# Side-chain replacements in a minibinder against Nocardia methionine–tRNA ligase

Target, Nocardia methionine–tRNA ligase (possibly a single domain): MIEIDDFTKIDIRVGTVVECTEIAGSHSILRLTVDFGDGVSRTVLSGLKKLYSPADLLGYSFAFIVNLRPRVMMGQESQGMMLTIESDPPALLPVSPEIAPGSRLL

Starting minibinder, 66 residues: MYEALYWLGWEFVEEVKEKYGADEEELFEFFEEAMDEVLEEFGNEGSVEEKFEVFMEKFLTKFFNN

This is the structural model for those sequences.
Amino acid sequence: MIEIDDFTKIDIRVGTVVECTEIAGSHSILRLTVDFGDGVSRTVLSGLKKLYSPADLLGYSFAFIVNLRPRVMMGQESQGMMLTIESDPPALLPVSPEIAPGSRLL
Amino acid sequence: MYEALYWLGWEFVEEVKEKYGADEEELFEFFEEAMDEVLEEFGNEGSVEEKFEVFMEKFLTKFFNN
């Protein structure tokens, strides 16, 4: 059980995937460039490569945690984490296309 | 939490890299192999904490034994 103050520390925003590339030498990681409507794209590294192709992600909107401490993996910085459904296999949780990038989940 | 496990896993690998000064490409290979094994073993069951503990064990086994 957590307190509401624990939840309000988390910044979750709608982002649109505007670029999706593979990382050389990786069989599991996709590099996403995500637009949050603030004029600055962010890079998100995601473990979805074995499950989804760029065509499944590019142009679609999803929810992301955006205030995690950035991580560097193989010279690539990850500035957020996509929220997915923990099923078998993991499933995408798309956001309706009419919702503006940068919209906050709260 | 699928993506959370990847974040935790790589955080651990970064600690190993810092402690031992190992080659990042080799560590990345062990990371992906250990992650594949954990995800296959657990499917969508088990907590992130349980998966992360098993991930660390598998990763260290690969790191120290190749």
């Amino acid at each position: 059980m957590i307190e509401i103050d624990d939840f309000t520390k988390i910044d979750i925003r709608v982002g649109t995937v505007v670029e999706c590339t593979e990382i050389a030498g990786s069989h599991s990681i996709l590099r996403l460039t995500v637009d949050f409507g603030d004029g600055v794209s962010r890079t998100v590294l995601s473990g979805l490569k074995k499950l989804y192709s760029p065509a499944d992600l590019l142009g679609y909107s999803f929810a992301f945690i955006v205030n995690l401490r950035p991580r560097v993996m193989m010279g690539q910085e990850s500035q957020g984490m996509m929220l997915t459904i923990e099923s078998d296999p993991p499933a995408l949780l798309p956001v309706s296309p009419e919702i503006a990038p940068g919209s906050r989940l709260l | 939490m699928y993506e959370a496990l990847y974040w935790l896993g790589w955080e651990f690998v970064e600690e190993v890299k810092e402690k031992y000064g190992a080659d990042e490409e080799e560590l990345f290979e062990f990371f992906e192999e250990a992650m594949d094994e954990v995800l296959e073993e657990f499917g969508n069951e088990g907590s992130v904490e349980e998966k992360f503990e098993v991930f660390m064990e598998k990763f260290l086994t690969k790191f120290f034994n190749n």

The binder's first helix lay against target Ser46, Gly47, Met81 and Arg71. Its second helix met target Met73, Met74 and the loop from Ser26 to Ile29. All structures and effects reported here came from computational prediction, and none was measured.

Each mutant was made from, and compared with, the incumbent, meaning the best design up to that point. Replaced residues always belong to the binder, and the residues they contacted belong to the target.

## The two helices and the amino terminus

The first mutant had phenylalanine in place of both Glu3 and Glu14. Glu3 had hydrogen-bonded to target Ser46 and the Gly47 backbone, while Glu14 only grazed Val72. The pair appeared detrimental to predicted binding. Phe3 rested on Leu48 and Thr84, and Phe14 on Arg71, but this packing may not have repaid the lost hydrogen bonds.

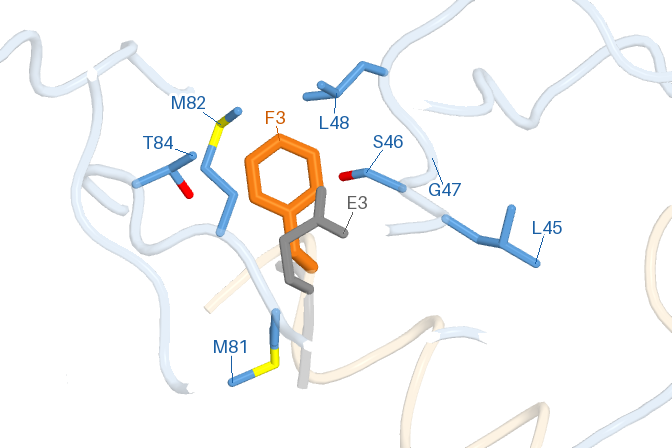
Phenylalanine (orange) in place of Glu3 (gray), with target residues including Ser46, Leu48 and Thr84 in blue. The close-ups each come from a single predicted structure, whose polar contacts are dashed; the text follows the consensus of the predictions, so the two can differ.

The next carried leucine in place of Phe28, which had touched target Ser26, Ile29, Met73 and Met74, and phenylalanine in place of Glu32, which had hydrogen-bonded to Ser26, His27 and Ser28. Under these replacements, predicted affinity moved downward. No reliable pose emerged, although a phenyl ring could not have accepted the loop's hydrogen bonds as the carboxylate had.

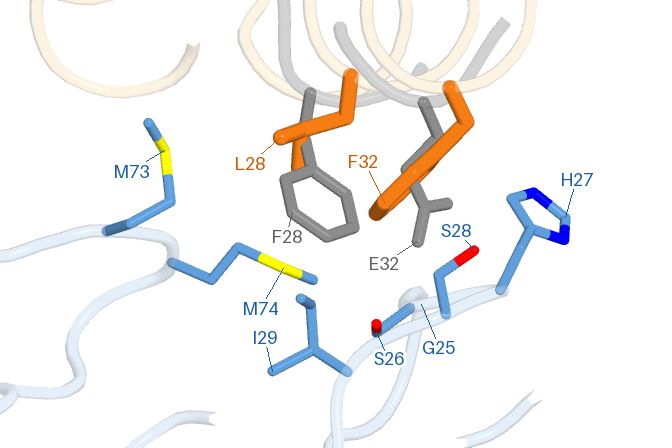
Leucine in place of Phe28 and phenylalanine in place of Glu32, near target Ser26, His27 and Met73.

Serine in place of Tyr2 was combined with phenylalanine in place of Trp10. Tyr2 had bonded to the target's Gly47 backbone and lain against Leu48, Leu51 and Pro90; Trp10 had bonded to the Val72 backbone and touched Met73. When both were introduced, the modelled complex was tighter, and this mutant became the incumbent. Ser2 made no stable contact, whereas Phe10 nestled among Ile29, Leu45 and Met73. The smaller ring may have suited this hydrophobic patch, though neither replacement was tested alone.

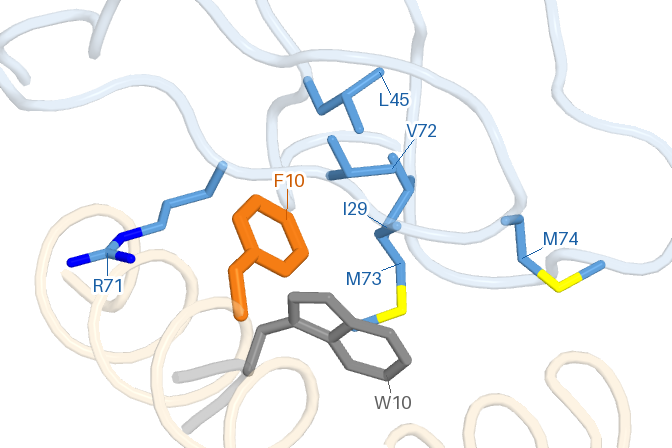
Phenylalanine in place of Trp10, with target Ile29, Leu45 and Met73.

Serine in place of Met1, which had touched target Glu86, came with lysine in place of Trp7, which had spanned Leu68, Arg71, Ser78, Gly80 and Met81. Predicted binding went down sharply. Ser1 still reached Glu86, but Lys7 kept only Leu68 and Met81, suggesting that a slender, charged chain covered this surface less well than a broad indole.

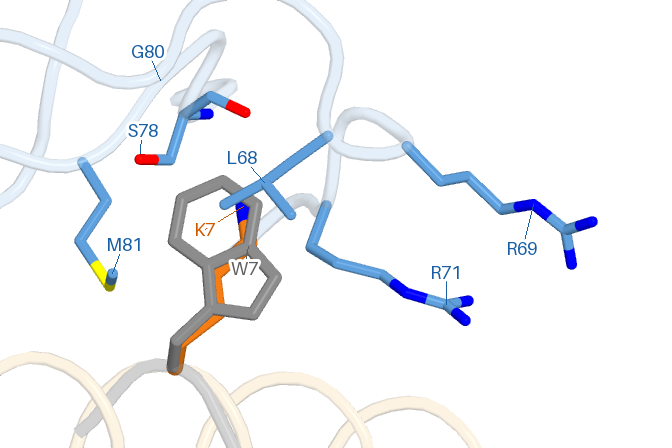
Lysine in place of Trp7, with target Leu68, Arg71 and Met81.

## Around target Met73, Met74 and Asp88

Leucine in place of Glu24 and histidine in place of Phe31 altered residues that had touched target Met74 and Met73, respectively. In the prediction, the pair appeared detrimental to binding. Leu24 had no steady partner, His31 stayed on Met73, and binder Glu32 lost its bond to the Ser28 backbone. The more polar imidazole may have been a poorer neighbour for methionine.

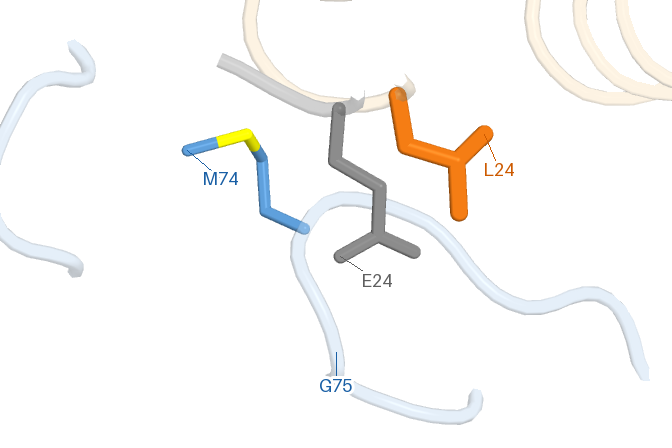
Leucine in place of Glu24, beside target Met74 and Gly75.

Aspartate in place of Glu24 was then paired with leucine in place of Phe28. Both old residues had touched target Met74, and Phe28 also Ser26, Ile29 and Met73. Under this pair, computed affinity moved upward, and both replacements joined the incumbent. Asp24 kept Met74, Leu28 gave up only Ile29, and binder Tyr6 gained a hydrogen bond to target Ser28. Smaller side chains may have let the helices settle more favourably. The result also pointed to Phe32 as the likelier liability in the earlier Leu28 mutant.

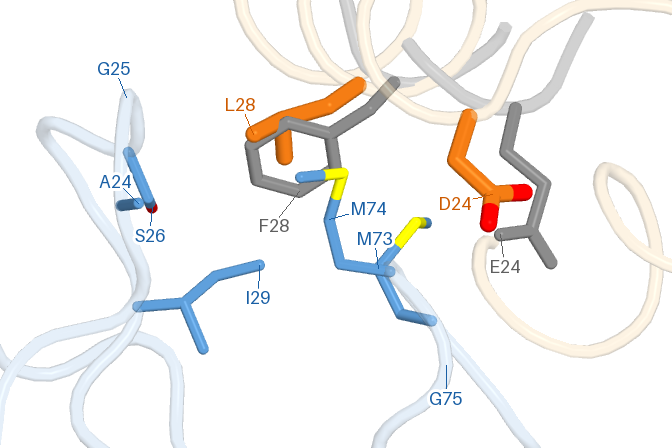
Aspartate in place of Glu24 and leucine in place of Phe28, with target Ser26, Met73 and Met74.

Another mutant had methionine in place of Val13, which had touched target Met73, and threonine in place of Asn44, which had touched Asp88. When these were introduced, the predicted complex was weaker. Both contacts persisted and Thr44 added Ser87, but binder Phe31 left Met73. The longer Met13 may have crowded it, though the contacts gave no clear explanation.

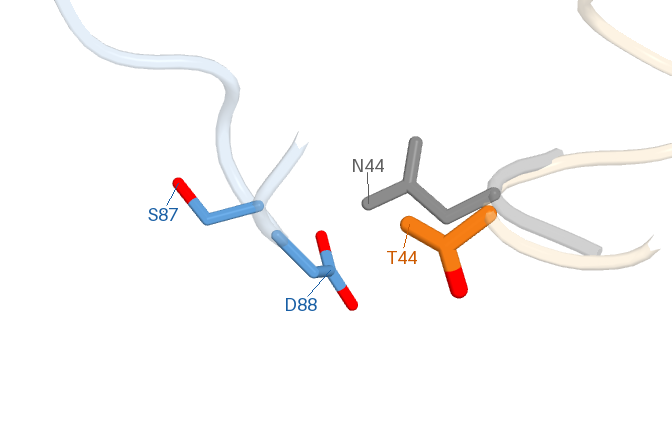
Threonine in place of Asn44, beside target Ser87 and Asp88.

## Around target Ser46 and Gly47

Tyrosine in place of Glu3 accompanied threonine in place of Leu28. Glu3 had bonded to target Ser46 and Gly47, and Leu28 had lain against Ser26, Met73 and Met74. Expected binding went down steeply, and the binder could not be placed with confidence. A bulky ring at the polar site, or a β-branched residue unfavourable to the helix, could have been responsible.

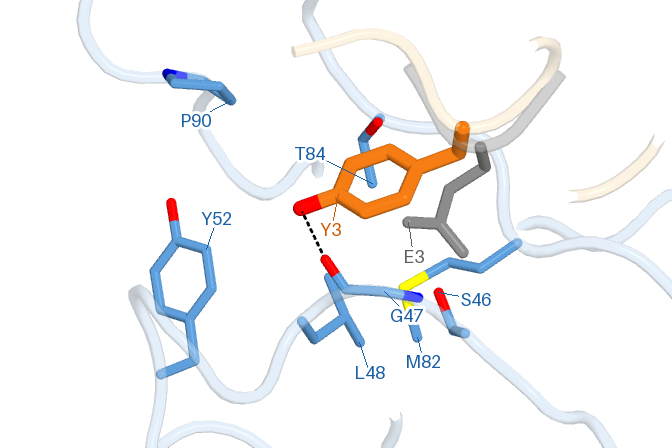
Tyrosine in place of Glu3, with target Ser46, Leu48 and Tyr52.

Lysine was put in place of both Glu3, the partner of target Ser46 and Gly47, and Asp36, which had hydrogen-bonded to His27 and formed a salt bridge with Lys50. These charge reversals appeared highly detrimental to predicted binding. There was no dependable pose, but charged lysine cannot accept hydrogen bonds, and at position 36 it would presumably have repelled target Lys50.

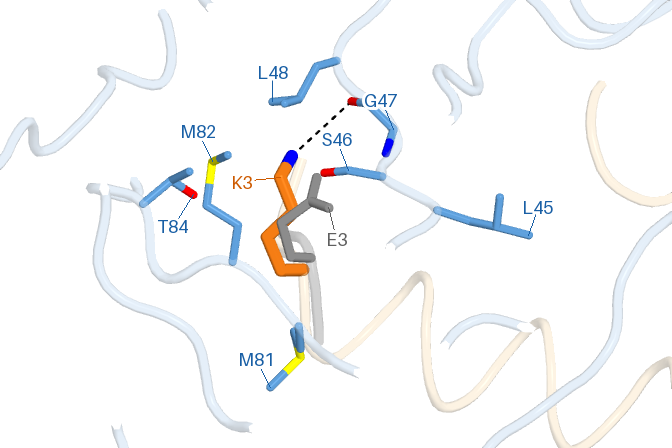
Lysine in place of Glu3, with target Ser46, Gly47 and Met81.

Phenylalanine in place of Glu3 returned, now with glutamine in place of Tyr6. Both old residues had contacted target Gly47, with Glu3 also bonding to Ser46 and Tyr6 to Ser28. Under this combination, modelled affinity moved far downward. Phe3 lay against Ser46, Leu48, Met81, Met82 and Thr84, and Gln6 bonded to the backbones of Leu45 and Gly47. Wider packing and new bonds apparently did not make up for the original polar contacts.

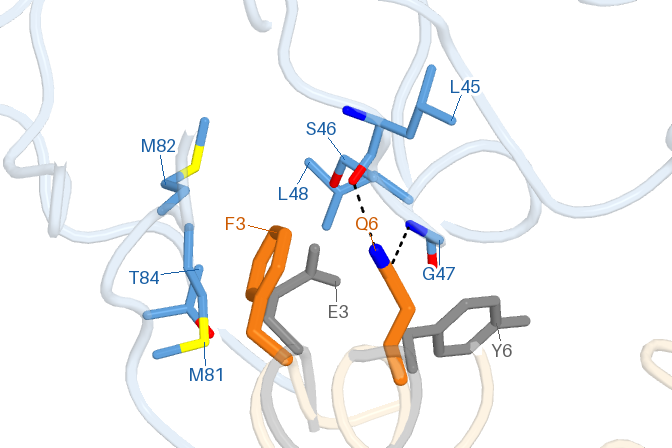
Phenylalanine in place of Glu3 and glutamine in place of Tyr6, with target Leu45, Gly47 and Met81.

Valine in place of Glu3 and asparagine in place of Asp24 changed the acids that had faced target Ser46 and Met74, respectively. When they were introduced, the computed complex was weaker. Val3 touched Met81 and Thr84, and Asn24 remained on Met74. Valine's inability to reproduce the glutamate's hydrogen bonds was a plausible cause.

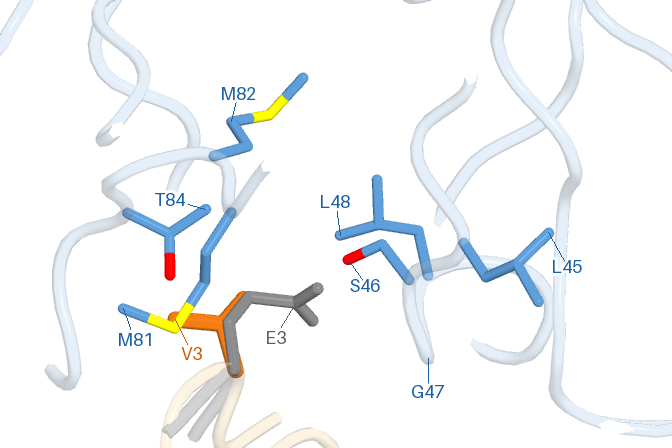
Valine in place of Glu3, with target Ser46, Met81 and Thr84.

Glutamate in place of Tyr6 was tested with aspartate in place of Glu14. Tyr6 had touched target Ser28 and Gly47; in this incumbent, Glu14 had formed a salt bridge with Arg71 and bonded to the Val72 backbone. Predicted binding went down markedly. Glu6 bonded to the Gly47 backbone while binder Glu3 lost that bond, and Asp14 scarcely reached its partners. Competition between neighbouring acids and the shorter reach of aspartate may both have contributed.

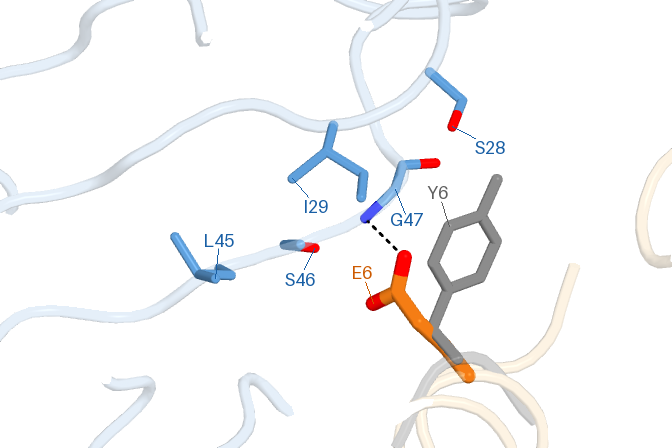
Glutamate in place of Tyr6, with target Ser28, Ser46 and Gly47.

## The polar rim and the hydrophobic centre

Glutamine in place of Glu14, the partner of target Arg71 and Val72, came with arginine in place of Glu32, which had bonded to Ser26, His27 and Ser28. The pair appeared strongly detrimental to modelled binding. The pose was left uncertain, but a long, cationic hydrogen-bond donor was probably ill suited to a loop that had held a carboxylate.

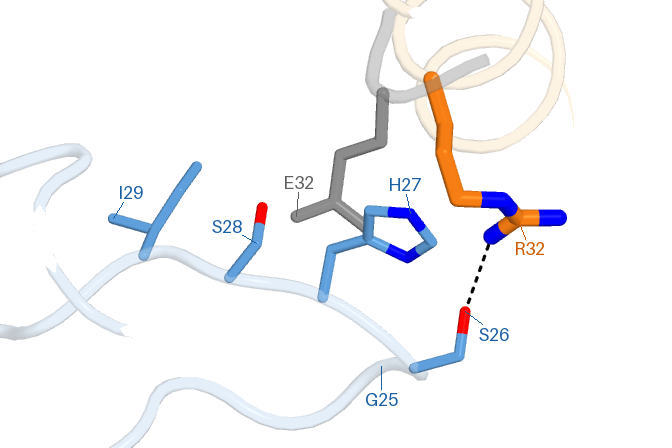
Arginine in place of Glu32, with target Ser26, His27 and Ser28.

Tyrosine in place of Ser2, which had only brushed target Glu86, was combined with histidine in place of Phe31, a neighbour of Met73. Under these replacements, predicted affinity moved sharply downward. Tyr2 recovered its original contacts and His31 kept Met73, but the salt bridge from binder Lys51 to target Glu86 disappeared. That loss or the polarity of His31 may have outweighed the restored contacts.

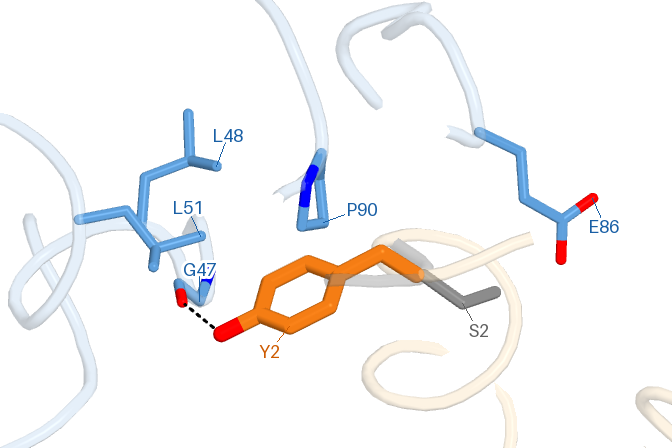
Tyrosine in place of Ser2, with target Gly47, Leu51 and Pro90.

Lysine was next put in place of both Trp7, whose contacts included target Leu68 and Met81, and Phe10, which had sat among Ile29, Leu45 and Met73. When the lysines were introduced, the predicted complex was much weaker. No trustworthy pose was obtained; burying charges against largely nonpolar surfaces was presumably costly.

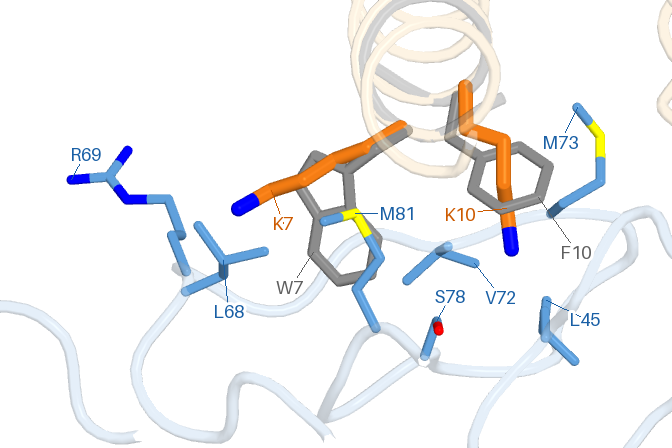
Lysine in place of Trp7 and Phe10, laid onto the incumbent's pose, with target Leu45, Leu68, Met73 and Met81.

Isoleucine in place of Glu14 and methionine in place of Asp36 exchanged the salt-bridge partners of target Arg71 and Lys50. Computed binding went down greatly. Ile14 and Met36 still touched those basic residues but could not pair with their charges, and target His27 lost its bonds to binder positions 32 and 36. Nonpolar contact seemed a poor substitute at these edges.

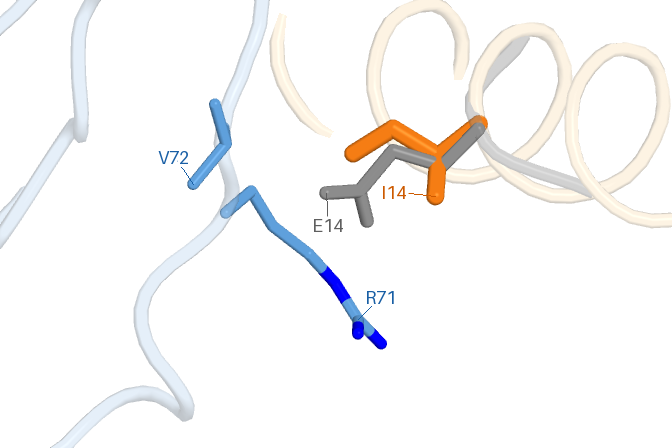
Isoleucine in place of Glu14, beside target Arg71 and Val72.

Threonine in place of Glu3, which had bonded to target Ser46 and Gly47, was paired with valine in place of Asp24, which had touched Met74. The combination appeared very detrimental to predicted binding. Thr3 bonded instead to the Met82 backbone, Val24 kept Met74, and binder Glu32 lost its bonds to the His27 and Ser28 backbones. The cost may therefore have arisen on both helices.

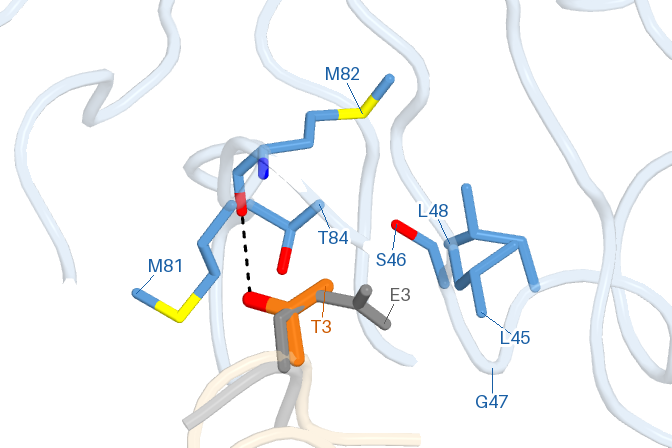
Threonine in place of Glu3, with target Ser46, Gly47 and Met82.

Lysine in place of Trp7, which had covered target Leu68, Arg71 and Met81, was also tried with aspartate in place of Asn44, which had touched Asp88. When these were introduced, the modelled complex was weaker. Lys7 touched Leu68 and Arg71 and bonded to the Ser78 backbone, but missed Met81, while Asp44 sat close to the like-charged Asp88. Lost aromatic packing and repulsion were both plausible causes.

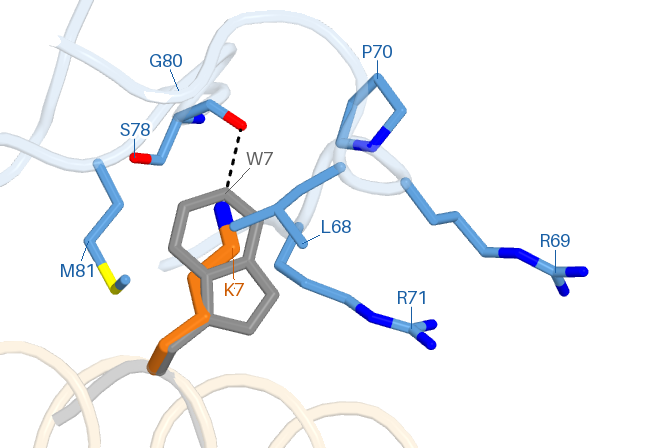
Lysine in place of Trp7, with target Leu68, Arg71 and Ser78.

Methionine in place of Phe10 came with aspartate in place of Glu11. Phe10 had contacted target Ile29, Leu45 and Met73, and Glu11 had formed a salt bridge with Arg71. Predicted binding went down. Met10 no longer reached Ile29, and although Asp11 kept its bridge to Arg71, binder Glu14 lost its own. Either loss could have accounted for the decline.

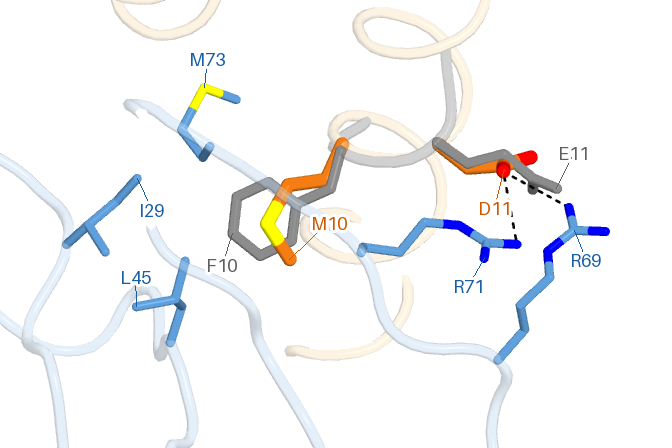
Methionine in place of Phe10 and aspartate in place of Glu11, with target Ile29, Leu45, Arg71 and Met73.

## The whole interface

The best design carried serine in place of Tyr2, phenylalanine in place of Trp10, aspartate in place of Glu24 and leucine in place of Phe28. It was predicted to bind far better than the starting design, with moderate confidence in its interface.

Final sequence: MSEALYWLGFEFVEEVKEKYGADDEELLEFFEEAMDEVLEEFGNEGSVEEKFEVFMEKFLTKFFNN

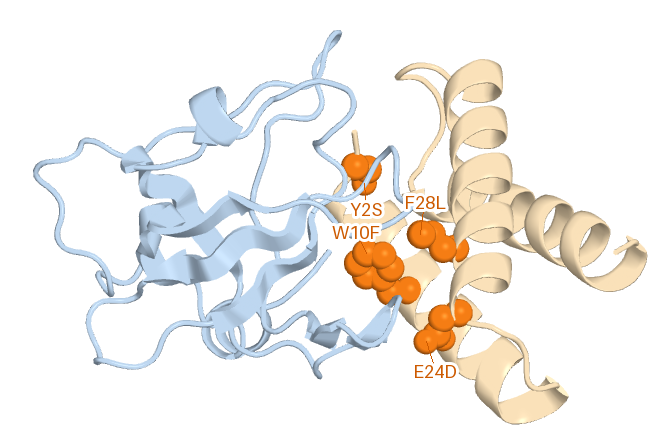
The final complex, with the target pale blue, the binder pale orange and the side chains that differ from the start as orange spheres.

The predictions favoured a hydrophobic centre with side chains of fitting size. Binder Trp7 covered target Leu68 and Met81, Phe10 met Ile29, Leu45 and Met73, and binder Val13, Leu28 and Phe31 also gathered around Met73. The favoured mutants had smaller residues at binder positions 2, 10, 24 and 28, although paired replacements left the contribution of each unresolved.

Around this centre, the predictions favoured acids on the binder: Glu3 for target Ser46 and Gly47, Glu32 for the Ser26–Ser28 loop, Asp36 for His27 and Lys50, and Glu11 and Glu14 for Arg71. Binder Tyr6 added a hydrogen bond to target Ser28. The predictions disfavoured mutants with nonpolar or basic residues in place of the interface acids, lysine in the aromatic centre, histidine at position 31, or an acid beside target Asp88. Extra packing was not predicted to compensate for losing the carboxylates' hydrogen bonds and salt bridges.